A minibinder against protein phosphatase 1 regulatory subunit 7

The binder covers the C-terminal edge of the target, protein phosphatase 1 regulatory subunit 7 from leotiomyceta. This surface is a short strand flanked by loops, where hydrophobic side chains lie among charged ones and backbone groups are open to hydrogen bonding. All structures and changes in binding described here are predicted by computation, not measured.

Target sequence: MKNKEGWDGKMRMEPKAVITNPEALEDSDYSDPDAPTVEEIEADEDLLADEDVNAEDIDLVHCRISSISALKLERFPKLQRLCMRQNQISRINFPPNVAASLTELDLYDNLISHIKGLEEFHNLTSLDLSFNKIKHIKNISHLKKLTEIFFVQNKISRIEGLEELTGIKNLELGANKIRVRTI

Starting binder, 69 residues: MKIEAEKNEDGDITKVIIEMKVEDKELTIEIDVETGEQKVDAPPSSPSMKAKSFSVEDDEISFSVVIED

This is the structural model for those sequences.
């Protein structure tokens, strides 16, 4: 089984194969091909195996992804636009080279409740966090190049954390819990 | 960005005021809740600012803001 613990709440394709491999090659006494390390290979598929390492755009809509780190995105150093709509991501955790290269990140309809993990992003111009579980806008004040940010359908109750983002051209805050004080 | 509201005697929100800093300018939109009319107060040469998809329900507001040069 080459497995990989990598994916929490793993994304799965329709099974094609999968179960463990016999060849668990950690058999340490010698390389016995008959060692019964037949592992059922889990259906752990590299979603990006056929993707060009020079890709500037990657689209992973509706792929049941729960772990960004398991995608091994560091192998795409020219990546600029990444769409991961309709997945099961709860933690934003990107390799630093990709965080630095991304200009557009779409995480629409995921499971994010806390905005964390954006500290190494510097070139982001568009960020979609709509249809998540966010309650507090925070940890984005350094994203000085943002021109679009989307928070439709979250649980935000106060507008905060946006005062340093003076380049915003499109801000969406619909379907939240925003309440205002009377003046 | 700051957001404030006025209420009538029945506690209904009647006006929403959105303040936003764009580049080095302070822009304010006042939105009349009943009519949807928007009045923008901005320094000279400011970008155009508009609230879209505005609604108010049970003291909760929903909107987007678009800024055009």
């Amino acid at each position: 089984m080459k497995n990989k613990e990598g994916w929490d709440g793993k994304m799965r394709m329709e099974p094609k194969a999968v179960i463990t491999n016999p060849e668990a090659l950690e058999d340490s006494d010698y390389s016995d091909p008959d060692a019964p390390t037949v592992e059922e290979i889990e259906a752990d598929e590299d979603l990006l195996a056929d993707e060009d390492v020079n890709a500037e755009d990657i689209d992973l809509v509706h792929c049941r992804i729960s772990s960004i780190s398991a995608l091994k995105l560091e192998r795409f150093p020219k990546l600029q636009r990444l769409c991961m709509r309709q997945n099961q991501i709860s933690r934003i955790n990107f390799p630093p080279n990709v965080a630095a290269s991304l200009t557009e990140l779409d995480l629409y309809d995921n499971l994010i409740s806390h905005i964390k993990g954006l500290e190494e992003f510097h070139n982001l111009t568009s960020l979609d966090l709509s249809f998540n579980k966010i309650k507090h806008i925070k940890n984005i004040s350094h994203l000085k190049k943002l021109t679009e940010i989307f928070f439709v359908q979250n649980k935000i109750s106060r507008i905060e954390g946006l005062e340093e983002l003076t380049g915003i051209k499109n801000l969406e805050l619909g379907a939240n819990k925003i309440r205002v004080r009377t003046i | 960005m700051k957001i404030e509201a006025e209420k009538n005697e029945d506690g209904d929100i009647t006006k929403v005021i959105i303040e936003m800093k764009v580049e080095d300018k302070e822009l304010t939109i006042e939105i009349d809740v009943e009519t949807g009319e928007q009045k923008v107060d901005a320094p000279p040469s400011s970008p155009s600012m508009k609230a879209k998809s505005f609604s108010v329900e049970d003291d909760e507001i929903s909107f987007s803001v678009v800024i055009e040069d």

In the starting model, the binder's last strands and the loop between them run along target K169 to I178, pairing backbone to backbone, while its first strands reach target I159, T166, I168 and V180. Each mutant is compared with the parent, the best design up to that point. Residues numbered up to 69 are the binder's, and all higher numbers mentioned are the target's.

Mutant 1. The mutations are D to E at position 12, a loop site with no steady target contact, and S to G at position 64, in the last strand, where serine packs on target E172. The pair is predicted to be strongly advantageous, and this mutant becomes the parent. E12 stays off the interface and G64 only grazes target L171, E172 and L173. Binder K52, however, now hydrogen bonds to target N170 and forms a salt bridge with E172. Removing the serine side chain may give the lysine room to reach the acid, although neither mutation is tested alone.

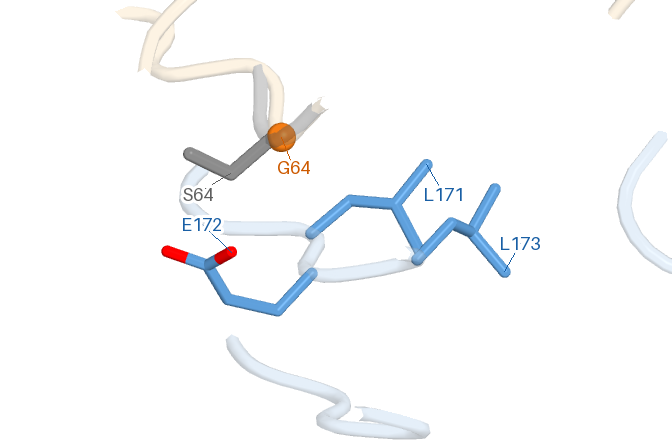
S to G at position 64 beside target L171, E172 and L173, with the old side chain in gray, the new residue in orange and target residues in blue. In every panel, a dashed line is a polar contact in that particular model; the text goes by what most predictions agree on, which may be fewer bonds.

Mutant 2. K to R at position 21 alters a strand residue that rests on target T166. S to M at position 62 replaces a serine that packs on target G174 and hydrogen bonds to the backbone of A175. The mutant scores below the parent. R21 still rests on T166, whereas M62 lies against A175 without the hydrogen bond or the G174 contact. The loss of a small hydroxyl suited to this loop is the likelier cause.

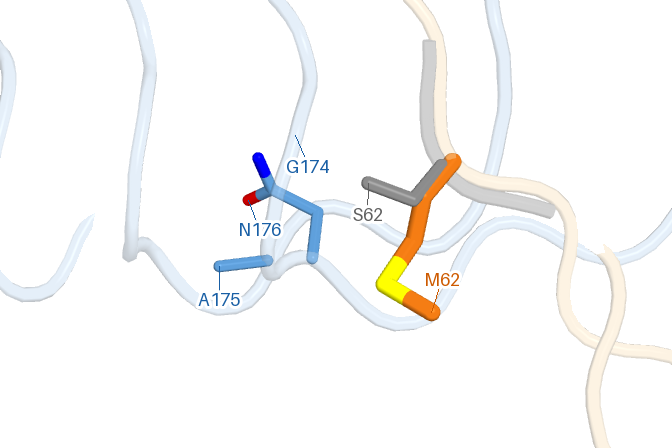
S to M at position 62, with target G174, A175 and N176.

Mutant 3. M to N at position 1 removes a side chain packed on target I159 and L171, and E to A at position 6 shortens a strand residue with no lasting contact. Together they are predicted to be severely damaging. N1 hydrogen bonds to the I159 backbone and A6 touches target I183, but the binder shifts. Binder M20 leaves target I168, and E23 loses its backbone bond to T166. A polar amide probably cannot replace methionine on the hydrophobic patch.

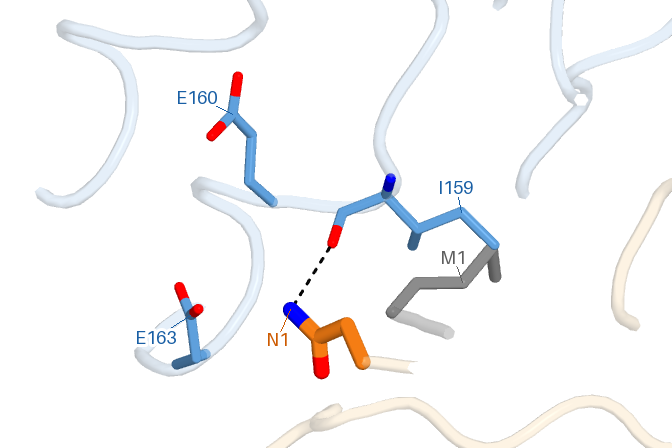
M to N at position 1, with target I159, E160 and E163 and the parent superimposed on the mutant's pose.

Mutant 4. This mutant combines K to R at position 7, E to G at position 23 and S to N at position 62. In the parent, K7 packs on target T182, the loop residue E23 pairs with the T166 backbone, and S62 contacts G174 and A175. It scores far below the parent. R7 hydrogen bonds to the target V180 backbone, and G23 and N62 keep the earlier contacts, but binder M20 loses I168. Glycine may loosen the loop just beyond M20, though the contacts do not single out a cause.

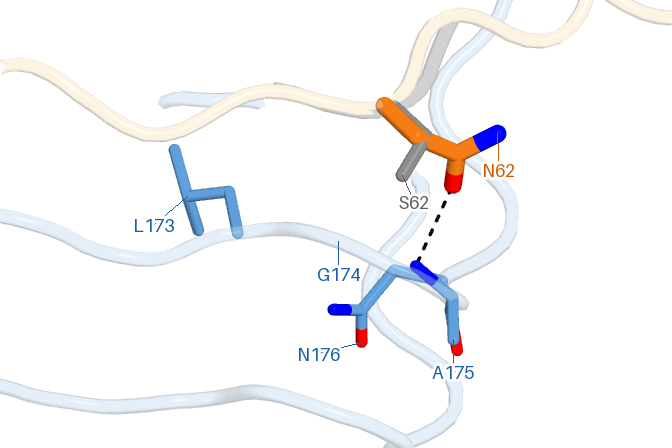
S to N at position 62, with target L173, G174, A175 and N176.

Mutant 5. The mutations are E to F at position 6, which has no steady partner; M to Q at position 20, a strand site packed on target I168; and E to Q at position 23, backbone-bonded to T166. The combination is predicted to be damaging. F6 reaches target I183 and Q23 keeps the backbone bond, but Q20 merely brushes L162 and L165. The lost hydrophobic contact with I168 plausibly outweighs the new one.

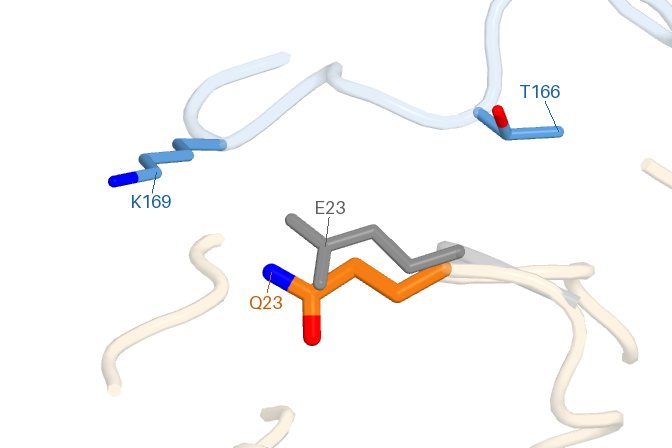
E to Q at position 23, with target T166 and K169.

Mutant 6. F to A at position 63 truncates a loop residue that packs on target I159 and L173 and pairs with the backbone of L173 and G174. I to H at position 67 changes a strand residue that lies against target K169 and bonds to its backbone. The mutant scores far below the parent, and the model cannot place it with confidence. New contacts therefore cannot be read, but losing hydrophobic bulk at both sites may undermine the paired edge.

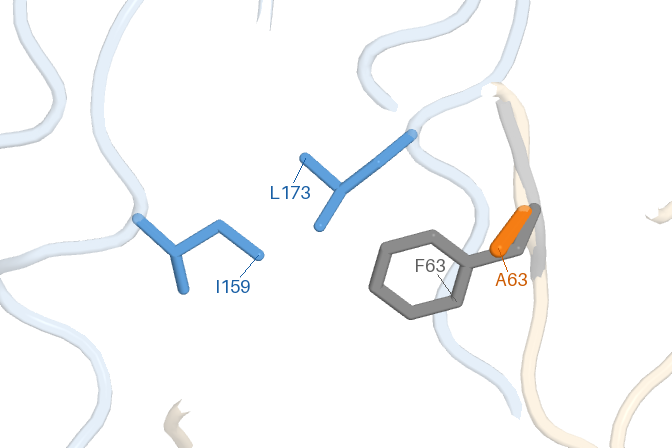
F to A at position 63, with target I159 and L173.

Mutant 7. E to N at position 23 changes the residue bonded to the target T166 backbone, and D to W at position 69 replaces the terminal acid, here only lightly in contact with K169. The predicted effect is severely damaging. W69 spreads over target T166, G167 and K169, while N23 loses the backbone bond and binder M20 comes off I168. The bulky indole may crowd this corner, or the loss of acids near a target lysine may be costly.

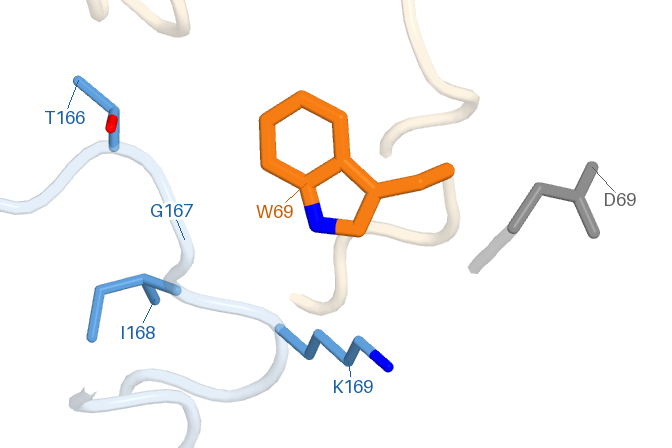
D to W at position 69, with target T166, G167, I168 and K169.

Mutant 8. E to I at position 23, opposite target T166, accompanies I to L at position 61, a strand residue that pairs with the I178 backbone and packs on V180. The result scores below the parent. Both new residues retain these contacts. Binder D59 gains a backbone bond with V180, while binder I3 loses its packing there. This exchange does not clearly explain the decline.

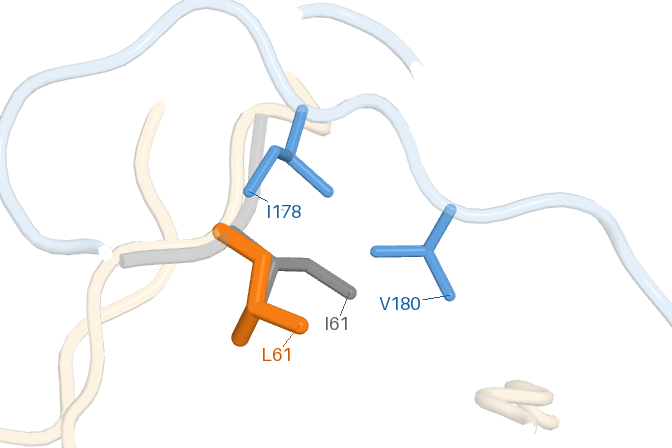
I to L at position 61, with target I178 and V180.

Mutant 9. The mutations are E to I at position 6, without a steady contact; K to R at position 7, packed on target T182; and V to I at position 65, paired with the backbone of target L171. The set is predicted to be advantageous and is carried into the new parent. I6 has no steady contact either, I65 keeps the pairing, and R7 hydrogen bonds to T182 and the V180 backbone. Those bonds may help, as may isoleucine's preference for strands. R7 also occurs in mutant 4, so it does not guarantee a gain.

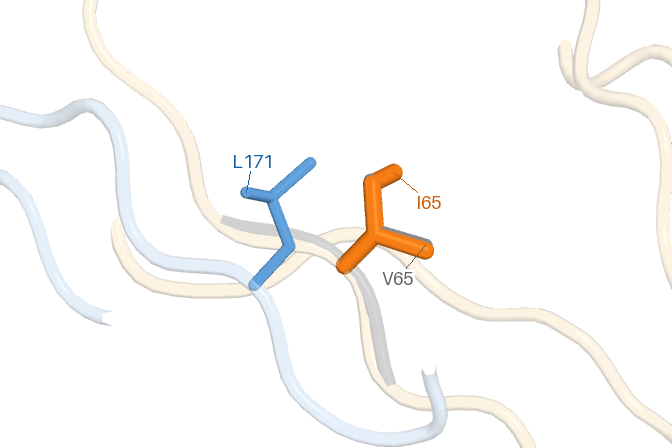
V to I at position 65, with target L171.

Mutant 10. K to E at position 21 reverses the charge of a residue resting on target T166, and D to N at position 69 neutralizes a side chain that in this parent forms a salt bridge with K169. The mutant falls far below the parent in the predictions. E21 still rests on T166, but N69 hardly reaches K169, and binder M20 loses I168. The broken salt bridge probably contributes, and E21 may also be repelled by nearby target E163.

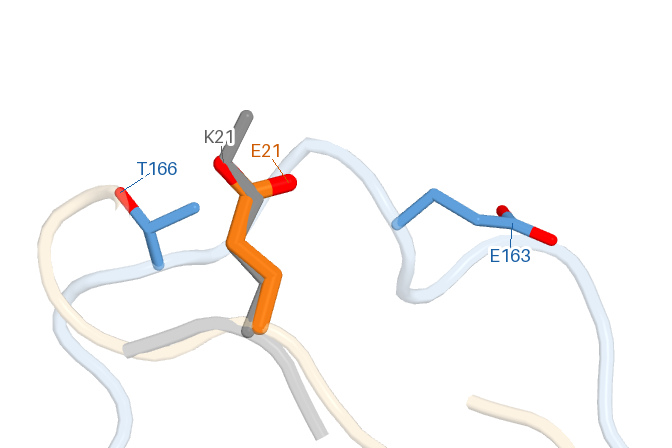
K to E at position 21, with target E163 and T166.

Mutant 11. Amides enter through E to Q at position 23, F to N at position 63 and I to Q at position 67. The original residues contact target T166, the I159 and L173 patch, and K169, respectively. These mutations are predicted to be severely damaging, and no reliable placement emerges. As in mutant 6, positions 63 and 67 change together, suggesting that at least one needs a sizable hydrophobic side chain.

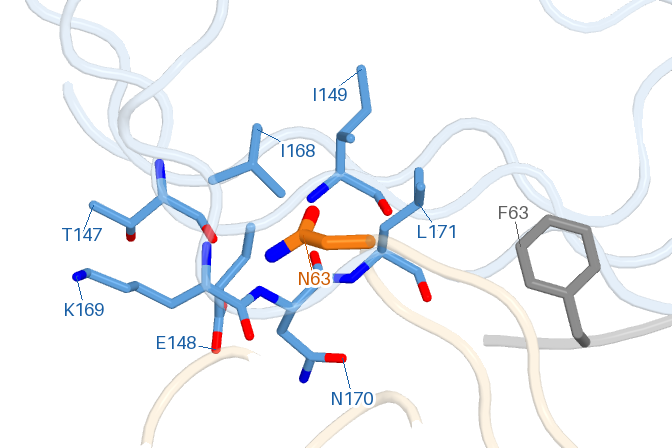
F to N at position 63, with the mutant overlaid on the parent's pose and target T147, E148, I149 and I168 to L171 drawn.

Mutant 12. D to E at position 58 lengthens a loop residue whose backbone hydrogen bonds to target R179. S to K at position 62 replaces the serine set against G174 and A175. This mutant scores far below the parent. E58 keeps its bond and binder I65 gains packing on target L171, but K62 touches only A175 and makes no hydrogen bond to it. As with methionine, a long side chain seems poorly suited here. Asparagine keeps the bond in mutant 4, whose decline needs a different explanation.

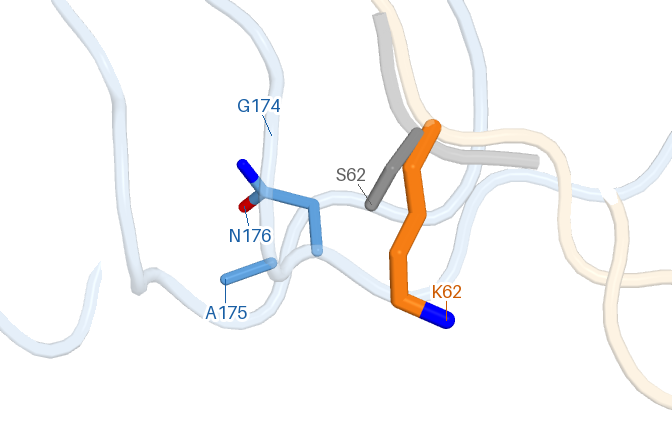
S to K at position 62, with target G174, A175 and N176.

Mutant 13. The mutations, all in strands, are I to V at position 3, packed on target I159 and V180; E to Q at position 4, grazing V180; and V to A at position 22, grazing T166. The prediction is that they are damaging. V3 and A22 keep the same partners, Q4 reaches target I183, and binder E23 gains a salt bridge with K169, yet M20 loses I168. The smaller side chains may leave the hydrophobic packing less complete.

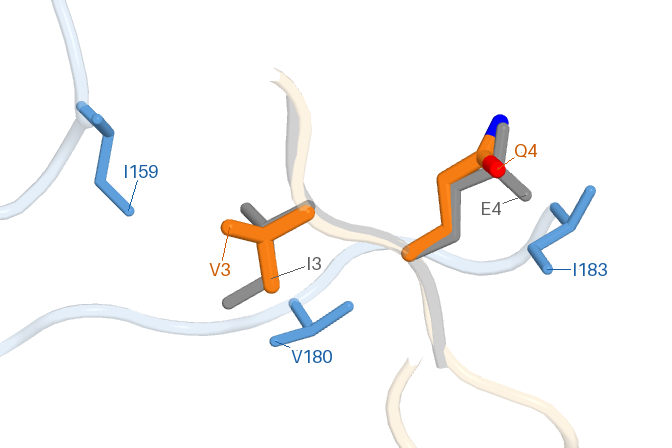
I to V at position 3 and E to Q at position 4, with target I159, V180 and I183.

Mutant 14. I to L at position 3 reshapes the side chain on target I159 and V180, and S to N at position 53 alters a loop residue with no steady contact. The mutant scores above the parent and replaces it. L3 keeps both partners, N53 hydrogen bonds to target E172, and binder I65 now packs on L171. The amide plausibly reinforces neighboring K52 at E172, though its effect cannot be separated from that of leucine.

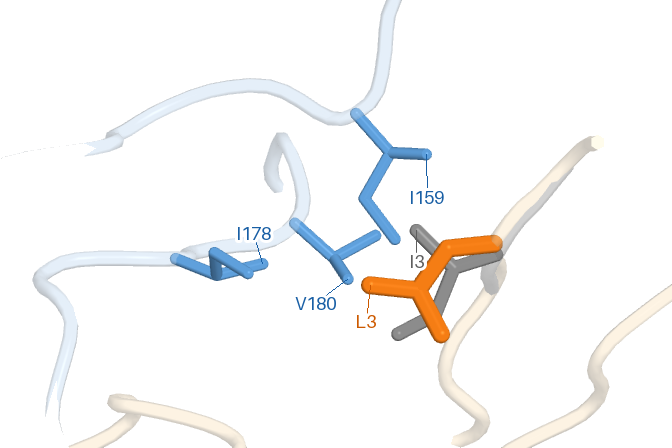
I to L at position 3, with target I159, I178 and V180.

Mutant 15. M to H at position 20 replaces the methionine on target I168, and F to L at position 63 replaces the ring on I159 and L173. The pair is predicted to be damaging. H20 trades its packing for a hydrogen bond to the target L165 backbone, and L63 keeps the backbone bond to L173 but no longer packs on either partner. Both losses of hydrophobic contact probably count.

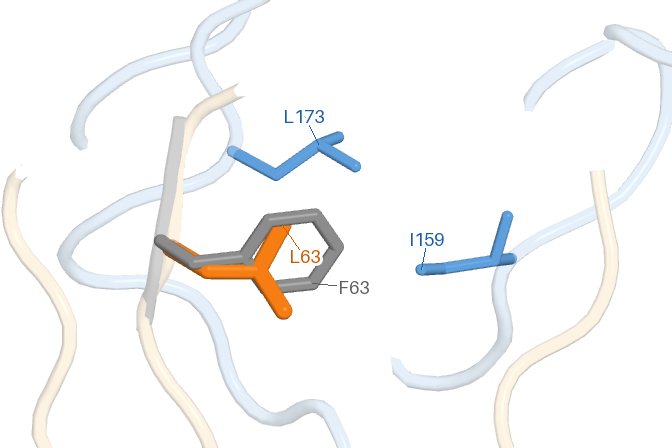
F to L at position 63, with target I159 and L173.

The best design is mutant 14, which also carries the mutations of mutants 1 and 9. It scores far above the starting binder, and its interface is predicted with confidence.

Final binder: MKLEAIRNEDGEITKVIIEMKVEDKELTIEIDVETGEQKVDAPPSSPSMKAKNFSVEDDEISFGIVIED

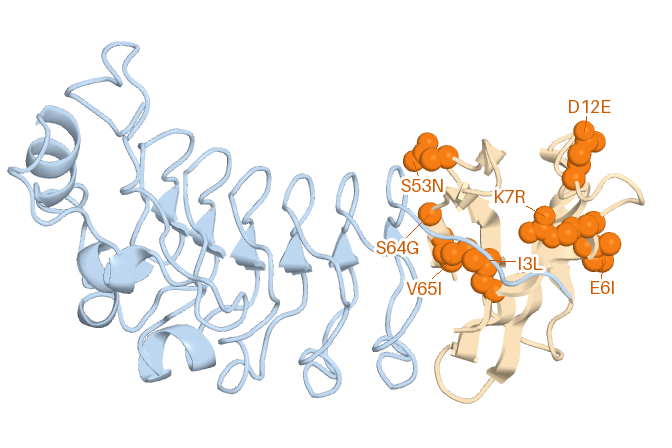
The final complex, with the target in pale blue, the binder in pale orange and side chains that differ from the start as orange spheres.

The predictions favor a binder that pairs its backbone with target K169, L171, L173 and I178 through positions 67, 65, 63 and 61, and covers the adjoining hydrophobic surface. Phenylalanine at 63, methionine at 1 and leucine at 3 converge on target I159, with isoleucine at 65 on L171, isoleucine at 67 against K169 and methionine at 20 on I168. Every mutant that loses the I168 contact scores below its parent.

Around this core, the favored polar residues are serine at 62 for the target A175 backbone, arginine at 7 for the V180 backbone, aspartate at 69 for K169, and lysine at 52 with asparagine at 53 for E172, helped perhaps by glycine at 64. Glutamate at 23 is also best retained beside target T166. Because mutations are always combined, these individual preferences are inferences. The predictions disfavor polar replacements at 1, 20, 63 and 67, smaller side chains at 63, long ones at 62, and removal of the acid at 69.